# Fitting an antibody to the helices and strands of YgiN

A surface rich in alanine, leucine and proline offers few side chains for hydrogen bonding, so a binder has to recognize it through shape, exposed backbone and scattered charges. That was the problem at this site on the quinol monooxygenase YgiN from Propionibacteriales. Every structure and binding outcome described here came from computation, and none from measurement.

Target sequence: MIVVHAVLRSRPERRMETVAALIAMQHAVRTNDDGCLHYAFVADLEDDCLFTCVEEWTDLDALREHLASPHMAALDAVLADTAEGPADIRVFEAVPTEITPV

Starting antibody Fv: VH: QVQLVQSGAEVKKPGASVKVSCKASGYNILSKPMHWVRQAPGQGLEWVGWIRPFWGVAFYAQKFRGRVTMTRDTSISTAYMELSRLRSDDTAVYYCARRIPNPSSGSPGLDPWGRGTLVTVSS VL: QAVLTQPPSVSGAPGQRVTISCTGSSSNTLSGNDVHWYQQLPGTAPKLLIYENNKRHSGVPDRFSGSKSGTSASLAITGLQAEDEADYYCQSYDKNSGTDVFGGGTQLTVL

This is the structural model for those sequences.
């Protein structure tokens, strides 16, 4: 599976508009993106303007379809004006692992 | 007015790399995807790949996977395409082009295009 | 290989109607995907002409029209003029490769 951590910062004066767009995006992804295993924006506890998207996808094709979606285009249009620059993104290929007691 | 201004022509030897720039003006580069398309002399258009600049994520045609990298520098409103391990058949004009996504009806194609950057690969 | 097939060339006299076809393959049938058309004048970058099958881009004359039916799309040019002499490309998304693809291009000659 594919794991994504994407970090973005809103402009302080545009925080509420940013949060509204992030909430709308969560709903759109959960409803429409078939390969989505997990998708959530979370706020940083010490910095109100810092948000992280925690994402899990079945494969790279699912992530690609997500990034090509109309709701992704809608989010980009908002964040281009409300964010303090581009997001920082990390993408991993991952395998779920159990912790086994020794 | 939206414009895409590309870097000048380049001459490279086989095995080298080239990095083509595409500077956007008249809109926020973060808001829309940037595509790269090439055209060999006397040939048709060939899609190379695209980048979503806000997230810095790119996807490439399978033919170029492993040799191409698409990036951006938002401080100067510029997208880049770098092609490595050049071969003579990489000789082409390389275009950047913006896709204007329409959230309500789909993708309206590529508009505008840059004027192109000629990359010549010769020994 | 080209996933979208176009005739290599078409020709017509001034004032005539010409059509340019764009046919999908077994791997990209065009059903469910939008087709866009581009005009490339000699020595220039391509320009968007028709988008989403049949919508004219801003500033494109009424004599240009697009359509799509089944596995095929078509660009029609009526009232052909000398300035229409150019290369024309169709474009669509290929679900099988997950990429955008262009047709091979059609050279229009005005006689």
């Amino acid at each position: 599976m594919i794991v994504v951590h994407a970090v973005l910062r809103s402009r302080p004066e545009r925080r509420m508009e940013t949060v509204a767009a992030l909430i709308a995006m969560q709903h759109a992804v959960r409803t429409n993106d078939d390969g989505c295993l997990h998708y959530a924006f979370v706020a940083d506890l010490e910095d109100d303007c810092l948000f992280t998207c925690v994402e899990e996808w079945t494969d790279l094709d699912a992530l690609r379809e997500h990034l090509a979606s109309p709701h992704m285009a809608a989010l980009d249009a908002v964040l281009a004006d409300t964010a303090e620059g581009p997001a920082d993104i990390r993408v991993f290929e991952a395998v779920p692992t159990e912790i086994t007691p020794v | 007015q939206v414009q895409l201004v590309q870097s000048g022509a380049e001459v490279k030897k086989p095995g080298a790399s080239v990095k083509v720039s595409c500077k956007a003006s008249g809109y926020n580069i973060l808001s829309k995807p940037m595509h790269w398309v090439r055209q060999a002399p006397g040939q048709g258009l060939e899609w190379v790949g695209w980048i979503r600049p806000f997230w810095g994520v790119a996807f490439y045609a399978q033919k170029f996977r492993g040799r191409v990298t698409m990036t951006r520098d938002t401080s100067i409103s510029t997208a880049y395409m770098e092609l490595s391990r050049l071969r003579s058949d990489d000789t082409a004009v390389y275009y950047c082009a913006r896709r204007i996504p329409n959230p309500s009806s789909g993708s309206p194609g590529l508009d505008p295009w840059g004027r192109g950057t000629l990359v010549t690969v010769s020994s | 290989q080209a996933v979208l097939t176009q005739p290599p060339s078409v020709s017509g006299a001034p004032g005539q109607r010409v059509t340019i076809s764009c046919t999908g393959s077994s791997s990209n049938t065009l059903s469910g995907n939008d087709v866009h058309w581009y005009q490339q004048l000699p020595g220039t970058a391509p320009k968007l002409l028709i988008y989403e099958n049949n919508k004219r881009h801003s500033g494109v004359p009424d004599r240009f029209s697009g359509s799509k039916s089944g596995t095929s799309a078509s660009l029609a040019i009526t009232g052909l003029q000398a300035e229409d002499e150019a290369d024309y490309y169709c474009q669509s998304y290929d679900k099988n490769s997950g990429t955008d693809v262009f047709g091979g291009g059609t050279q229009l000659t005005v006689l």

Numbering runs sequentially along each chain. Antibody residues are marked heavy-chain or light-chain, and all others belong to YgiN. Each mutant was built from and compared with the reference, the best design up to that point.

## CDR-H2 and the hydrophobic patch

The first mutant had serine in place of heavy-chain Phe54. The phenylalanine lay against the target's Leu8, Leu79, Ala83, Pro86 and Ala87, and shared a backbone hydrogen bond with Ala87. The mutation was predicted to be strongly deleterious. No reliable complex could be modelled. Serine has the same backbone groups, so the likely cause was loss of the ring's broad nonpolar surface.

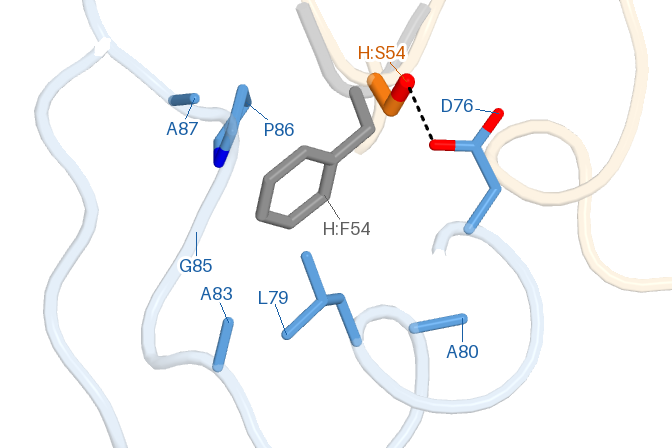
Serine (orange) in place of heavy-chain Phe54 (gray), with target residues in blue, including Leu79, Ala83, Pro86 and Ala87. Each close-up shows one of several predicted models, with close polar atoms joined by dashes; the text counts only contacts that most of the models share.

Next came asparagine in place of heavy-chain Trp55, which contacted the target's Ala6, Leu8, Met72, Leu75, Leu79 and Ala87 and hydrogen-bonded to Asp76. This too was predicted to be severely deleterious, and the antibody's placement became uncertain. A small polar amide probably could not fill the space between helix and strands as the indole had.

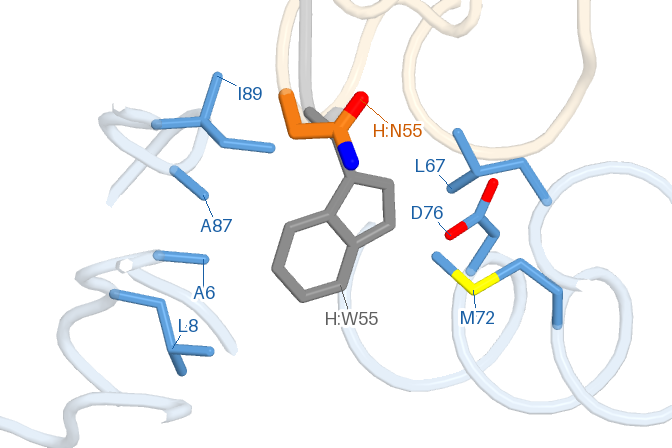
Asparagine in place of heavy-chain Trp55, superimposed on the reference pose, with target residues including Ala6, Leu8, Met72 and Asp76.

## CDR-H3 and CDR-H1 along the helices

Tyrosine was then put in place of heavy-chain Gly106, a CDR-H3 residue with no consistent target contact. Predicted to be beneficial, this mutant became the reference. The tyrosine rested against the target's Ala68, Ser69 and Pro70, where one helix turns into the next. Its ring plausibly covered a surface that glycine could not reach.

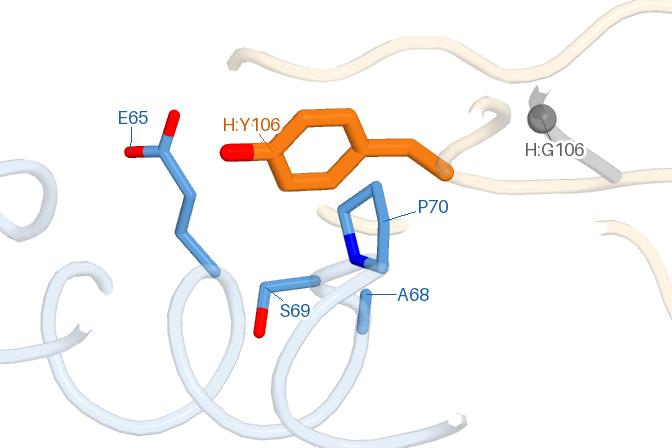
Tyrosine in place of heavy-chain Gly106 beside the target's Ala68, Ser69 and Pro70, with the earlier antibody superimposed on the new pose.

A triple mutant carried histidine in place of heavy-chain Asn28, aspartate in place of heavy-chain Ser31 and asparagine in place of heavy-chain Ser104. The original asparagine hydrogen-bonded to the backbone of the target's Ala80; the first serine grazed Asp76, Ala77 and Ala80, and the second grazed Pro70. The set was predicted to be strongly deleterious and gave no dependable binding geometry. A lost hydrogen bond or a new carboxylate near Asp76 could have been responsible, but the effects could not be separated.

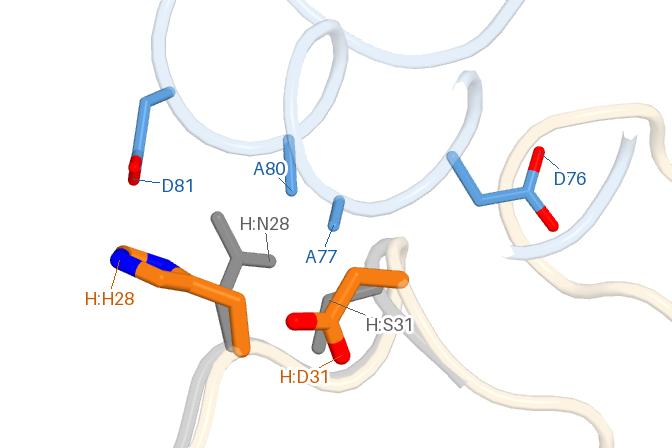
Aspartate in place of heavy-chain Ser31 and histidine in place of heavy-chain Asn28, with the target's Asp76, Ala77, Ala80 and Asp81.

Another mutant placed asparagine at heavy-chain Ser105, which only brushed the target's Pro70. The mutation was predicted to be deleterious. The asparagine made no persistent contact, though losing so faint a touch hardly explained the result.

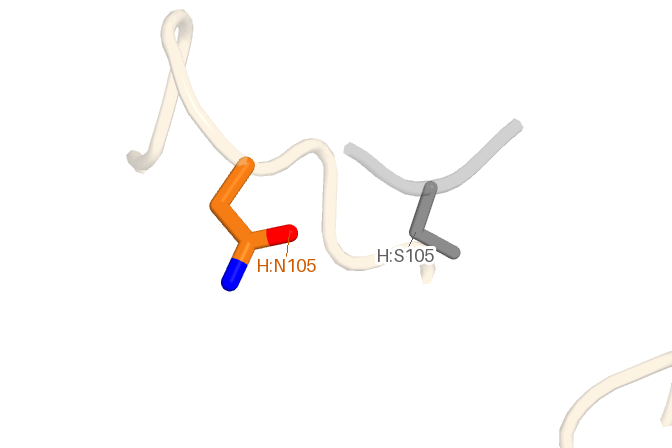
Asparagine in place of heavy-chain Ser105, with the earlier antibody superimposed on the new pose and no target residue near enough to draw.

The next combination was leucine in place of heavy-chain Asn28, valine in place of heavy-chain Ser31 and glutamine in place of heavy-chain Ser104. As before, the original residues supplied the hydrogen bond to the target's Ala80 and glancing contacts along the helix. The predicted effect was highly deleterious, with no trustworthy pose. Leucine's side chain cannot hydrogen-bond, which may have mattered, although either accompanying mutation could also have contributed.

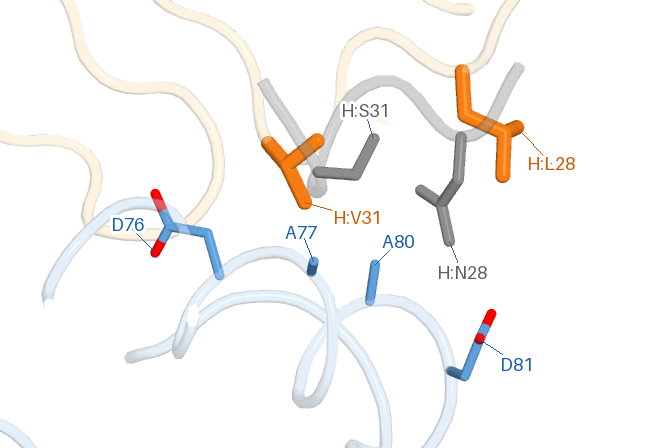
Valine in place of heavy-chain Ser31 and leucine in place of heavy-chain Asn28, with the target's Asp76, Ala77, Ala80 and Asp81.

Alanine in place of heavy-chain Pro33 was combined with leucine in place of heavy-chain Pro101 and lysine in place of heavy-chain Ser105. Neither proline had steadily contacted the target, and the serine skimmed Pro70. Together they were predicted to be beneficial, and all three entered the reference. The leucine met the target's Ala73, the alanine made no steady contact, and the lysine still only skimmed Pro70. Heavy-chain Leu30 also gained contact with Gly85. Extra nonpolar packing on the helix was a plausible reason, but removing two prolines could also have reshaped the loops, so no single mutation could be credited.

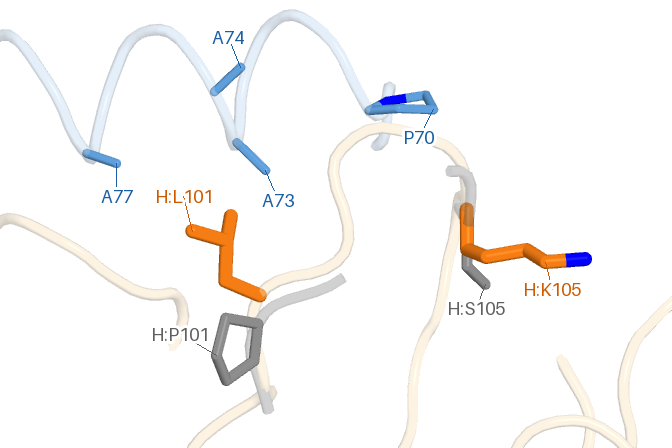
Leucine in place of heavy-chain Pro101 and lysine in place of heavy-chain Ser105, with the target's Pro70, Ala73, Ala74 and Ala77.

## Heavy-chain contacts from the target's Arg64 to Ala87

Glutamate was tried in place of heavy-chain Phe59, whose ring leaned on the target's Arg64. This was predicted to be deleterious, even though the glutamate kept that contact and added a salt bridge to the arginine. The ion pair perhaps did not repay the cost of desolvating a carboxylate and giving up an aromatic face.

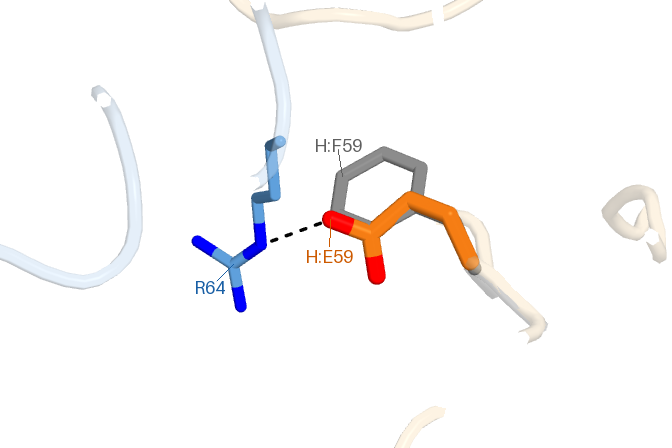
Glutamate in place of heavy-chain Phe59, with the target's Arg64.

Glycine in place of heavy-chain Asn28 altered a residue that both touched the target's Ala80 and hydrogen-bonded to its backbone. A deleterious effect was predicted. Glycine held no lasting contact, and heavy-chain Trp55 lost its contact with Leu75. This single mutation suggested that the asparagine helped seat the antibody, although glycine's flexibility may also have played a part.

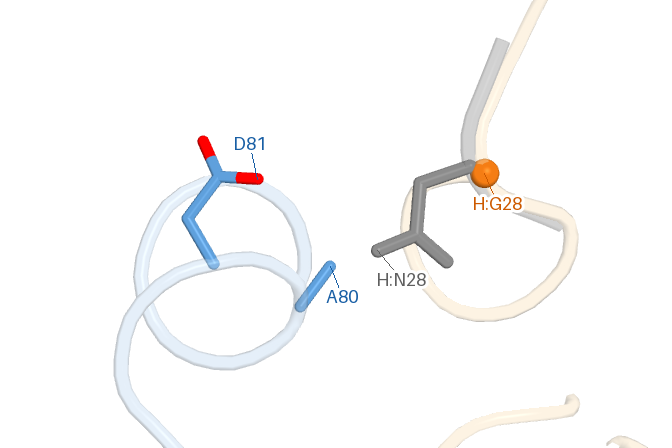
Glycine in place of heavy-chain Asn28, with the target's Ala80 and Asp81.

In CDR-H2, phenylalanine in place of heavy-chain Arg52 accompanied isoleucine in place of heavy-chain Phe54 and methionine in place of heavy-chain Trp55. The arginine had hydrogen-bonded to the backbone of the target's Leu67, lain against Met72 and Asp76, and formed a salt bridge with Asp76. The two aromatics covered the patch around Leu8 and Leu79. The mutant was predicted to be severely deleterious, and no convincing complex emerged. Hydrophobicity alone was apparently insufficient where ring shape and polar contacts had worked together.

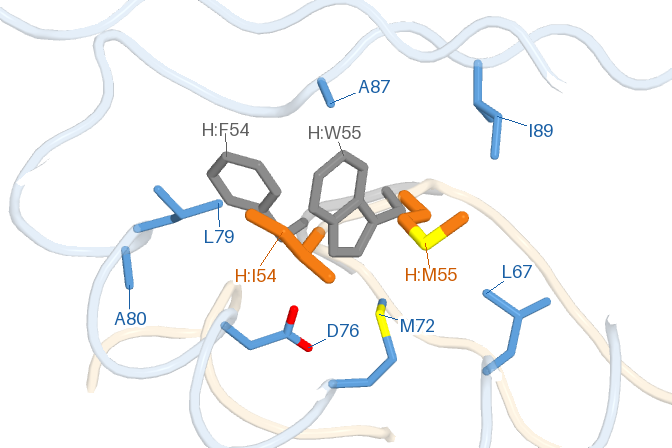
Methionine in place of heavy-chain Trp55 and isoleucine in place of heavy-chain Phe54, superimposed on the reference pose, with target residues including Met72, Asp76, Leu79 and Ala87.

## The light-chain loops

In CDR-L1, isoleucine went in place of light-chain Thr29, which had no regular contact with YgiN. The mutation was predicted to be neutral and was not kept. Isoleucine likewise made no steady contact, consistent with a position outside the interface.

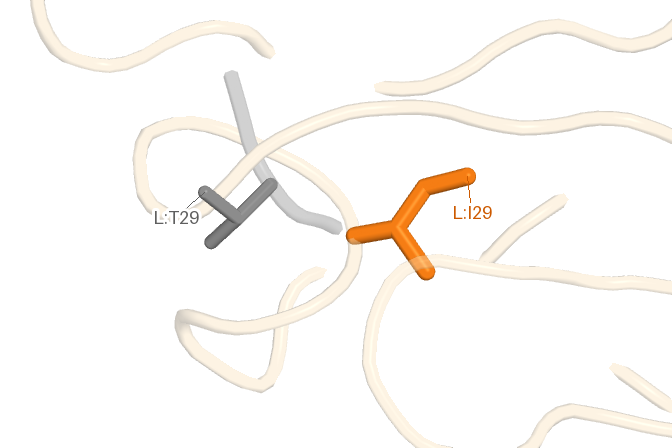
Isoleucine in place of light-chain Thr29, with the earlier antibody superimposed on the new pose and no target residue near enough to draw.

In CDR-L3, leucine went in place of light-chain Gly98, another residue without a stable target contact. It was predicted to be beneficial and joined the reference. The leucine settled against the target's Arg64 and Glu65, probably using the aliphatic portions of those charged side chains. Elsewhere, heavy-chain Phe59 gained contact with Ala68 and heavy-chain Pro103 with Ala74, while heavy-chain Trp50 lost Leu67. A small shift across the interface may therefore have contributed.

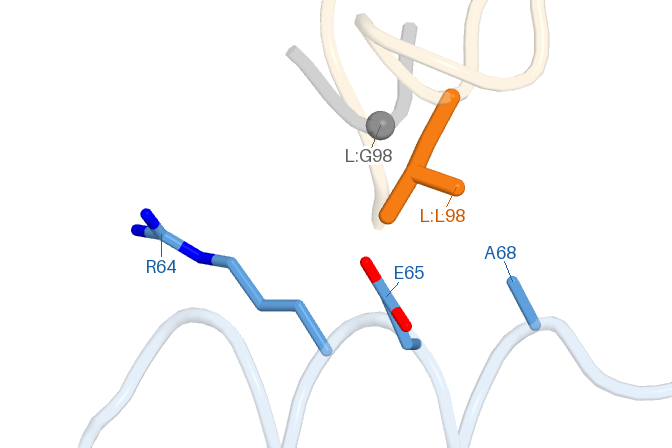
Leucine in place of light-chain Gly98, with the target's Arg64, Glu65 and Ala68.

Nearby, arginine was put in place of light-chain Lys95, which did not consistently reach the target. The predicted effect was neutral, so lysine stayed. Arginine preserved the charge and only grazed the target's Glu65, apparently too little to matter.

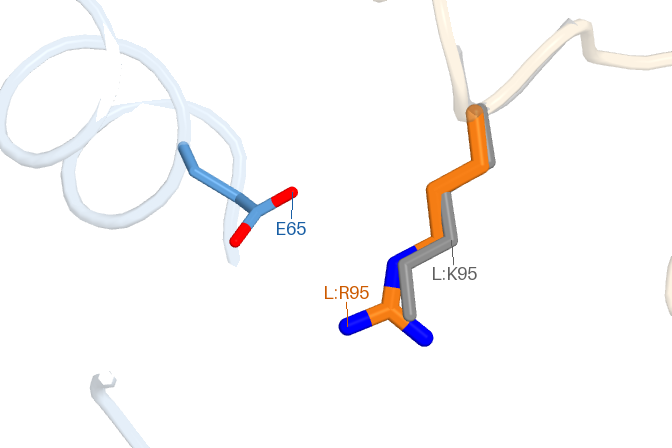
Arginine in place of light-chain Lys95, with the target's Glu65.

## CDR-H3 at the turn between helices

Serine in place of heavy-chain Tyr106 changed the residue lying across the target's Ala68, Ser69 and Pro70. It was predicted to be strongly deleterious. Serine only brushed Ala68 and Pro70, and the contacts of heavy-chain Phe59 with Ala68 and heavy-chain Pro103 with Ala74 disappeared. The ring seemed to support neighboring packing as well as its own, which a small hydroxyl side chain could not do.

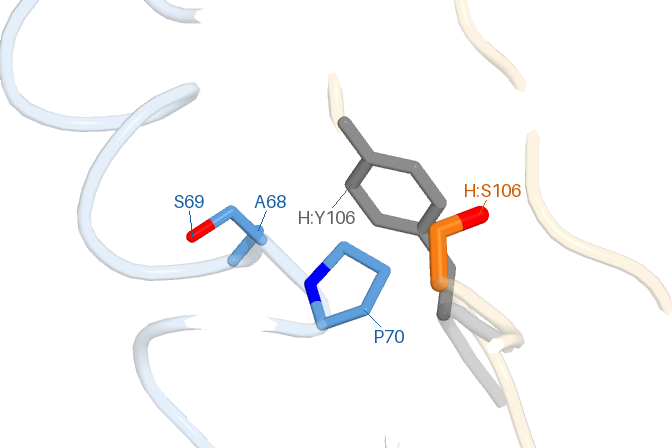
Serine in place of heavy-chain Tyr106, with the target's Ala68, Ser69 and Pro70.

A further mutant combined lysine in place of heavy-chain Ser104, phenylalanine in place of heavy-chain Tyr106 and serine in place of light-chain Asn96. The original serine grazed the target's Pro70, the tyrosine covered the turn, and the asparagine had no steady contact. The combination was predicted to be neutral, leaving the reference unchanged. Phenylalanine retained the contacts with Ala68, Ser69 and Pro70, and the other two positions remained peripheral. This suggested that the ring mattered more than its hydroxyl, although offsetting effects could not be excluded.

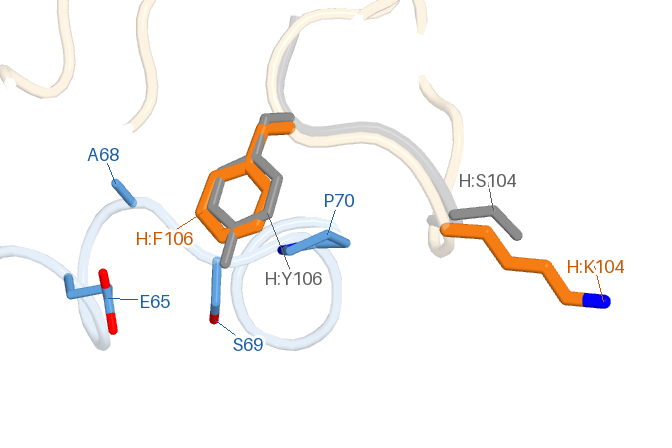
Phenylalanine in place of heavy-chain Tyr106 and lysine in place of heavy-chain Ser104, with the target's Glu65, Ala68, Ser69 and Pro70.

## The whole interface

The best design carried heavy-chain Ala33, Leu101, Lys105 and Tyr106, together with light-chain Leu98. Relative to the start, these mutations were collectively predicted to be strongly beneficial, and the interface was modelled with confidence.

Final Fv: VH: QVQLVQSGAEVKKPGASVKVSCKASGYNILSKAMHWVRQAPGQGLEWVGWIRPFWGVAFYAQKFRGRVTMTRDTSISTAYMELSRLRSDDTAVYYCARRILNPSKYSPGLDPWGRGTLVTVSS VL: QAVLTQPPSVSGAPGQRVTISCTGSSSNTLSGNDVHWYQQLPGTAPKLLIYENNKRHSGVPDRFSGSKSGTSASLAITGLQAEDEADYYCQSYDKNSLTDVFGGGTQLTVL

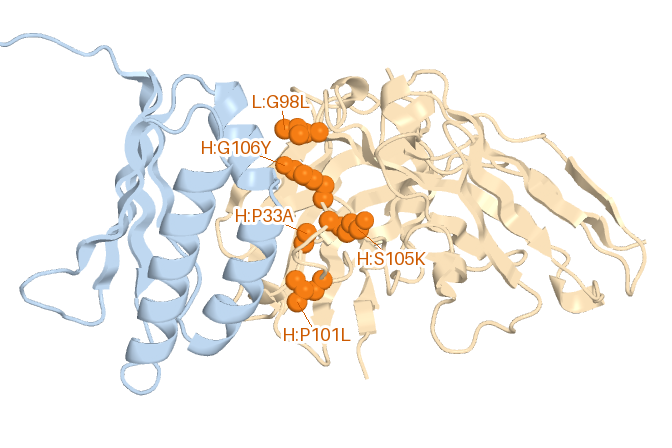
The final complex, with YgiN pale blue, the antibody pale orange and side chains that differ from the start as orange spheres.

The predictions favored large aromatics at heavy-chain positions 54 and 55, covering the hydrophobic patch between the target's helix and strands. Beside them, heavy-chain Asn28 hydrogen-bonded to exposed backbone, and heavy-chain Arg52 engaged both backbone and the target's Asp76, though that arginine was never mutated alone.

Around this core, the models preferred an aromatic ring at heavy-chain position 106, leucine at light-chain position 98, and phenylalanine over glutamate at heavy-chain position 59. Heavy-chain Leu101 lay against the target's Ala73 and Ala77 in the final model, but was supported only as part of a combination. The predictions argued against shrinking the aromatics, swapping the CDR-H2 core for other hydrophobic residues, giving up the hydrogen bond to the target's Ala80, or trading ring packing for a salt bridge to its Arg64.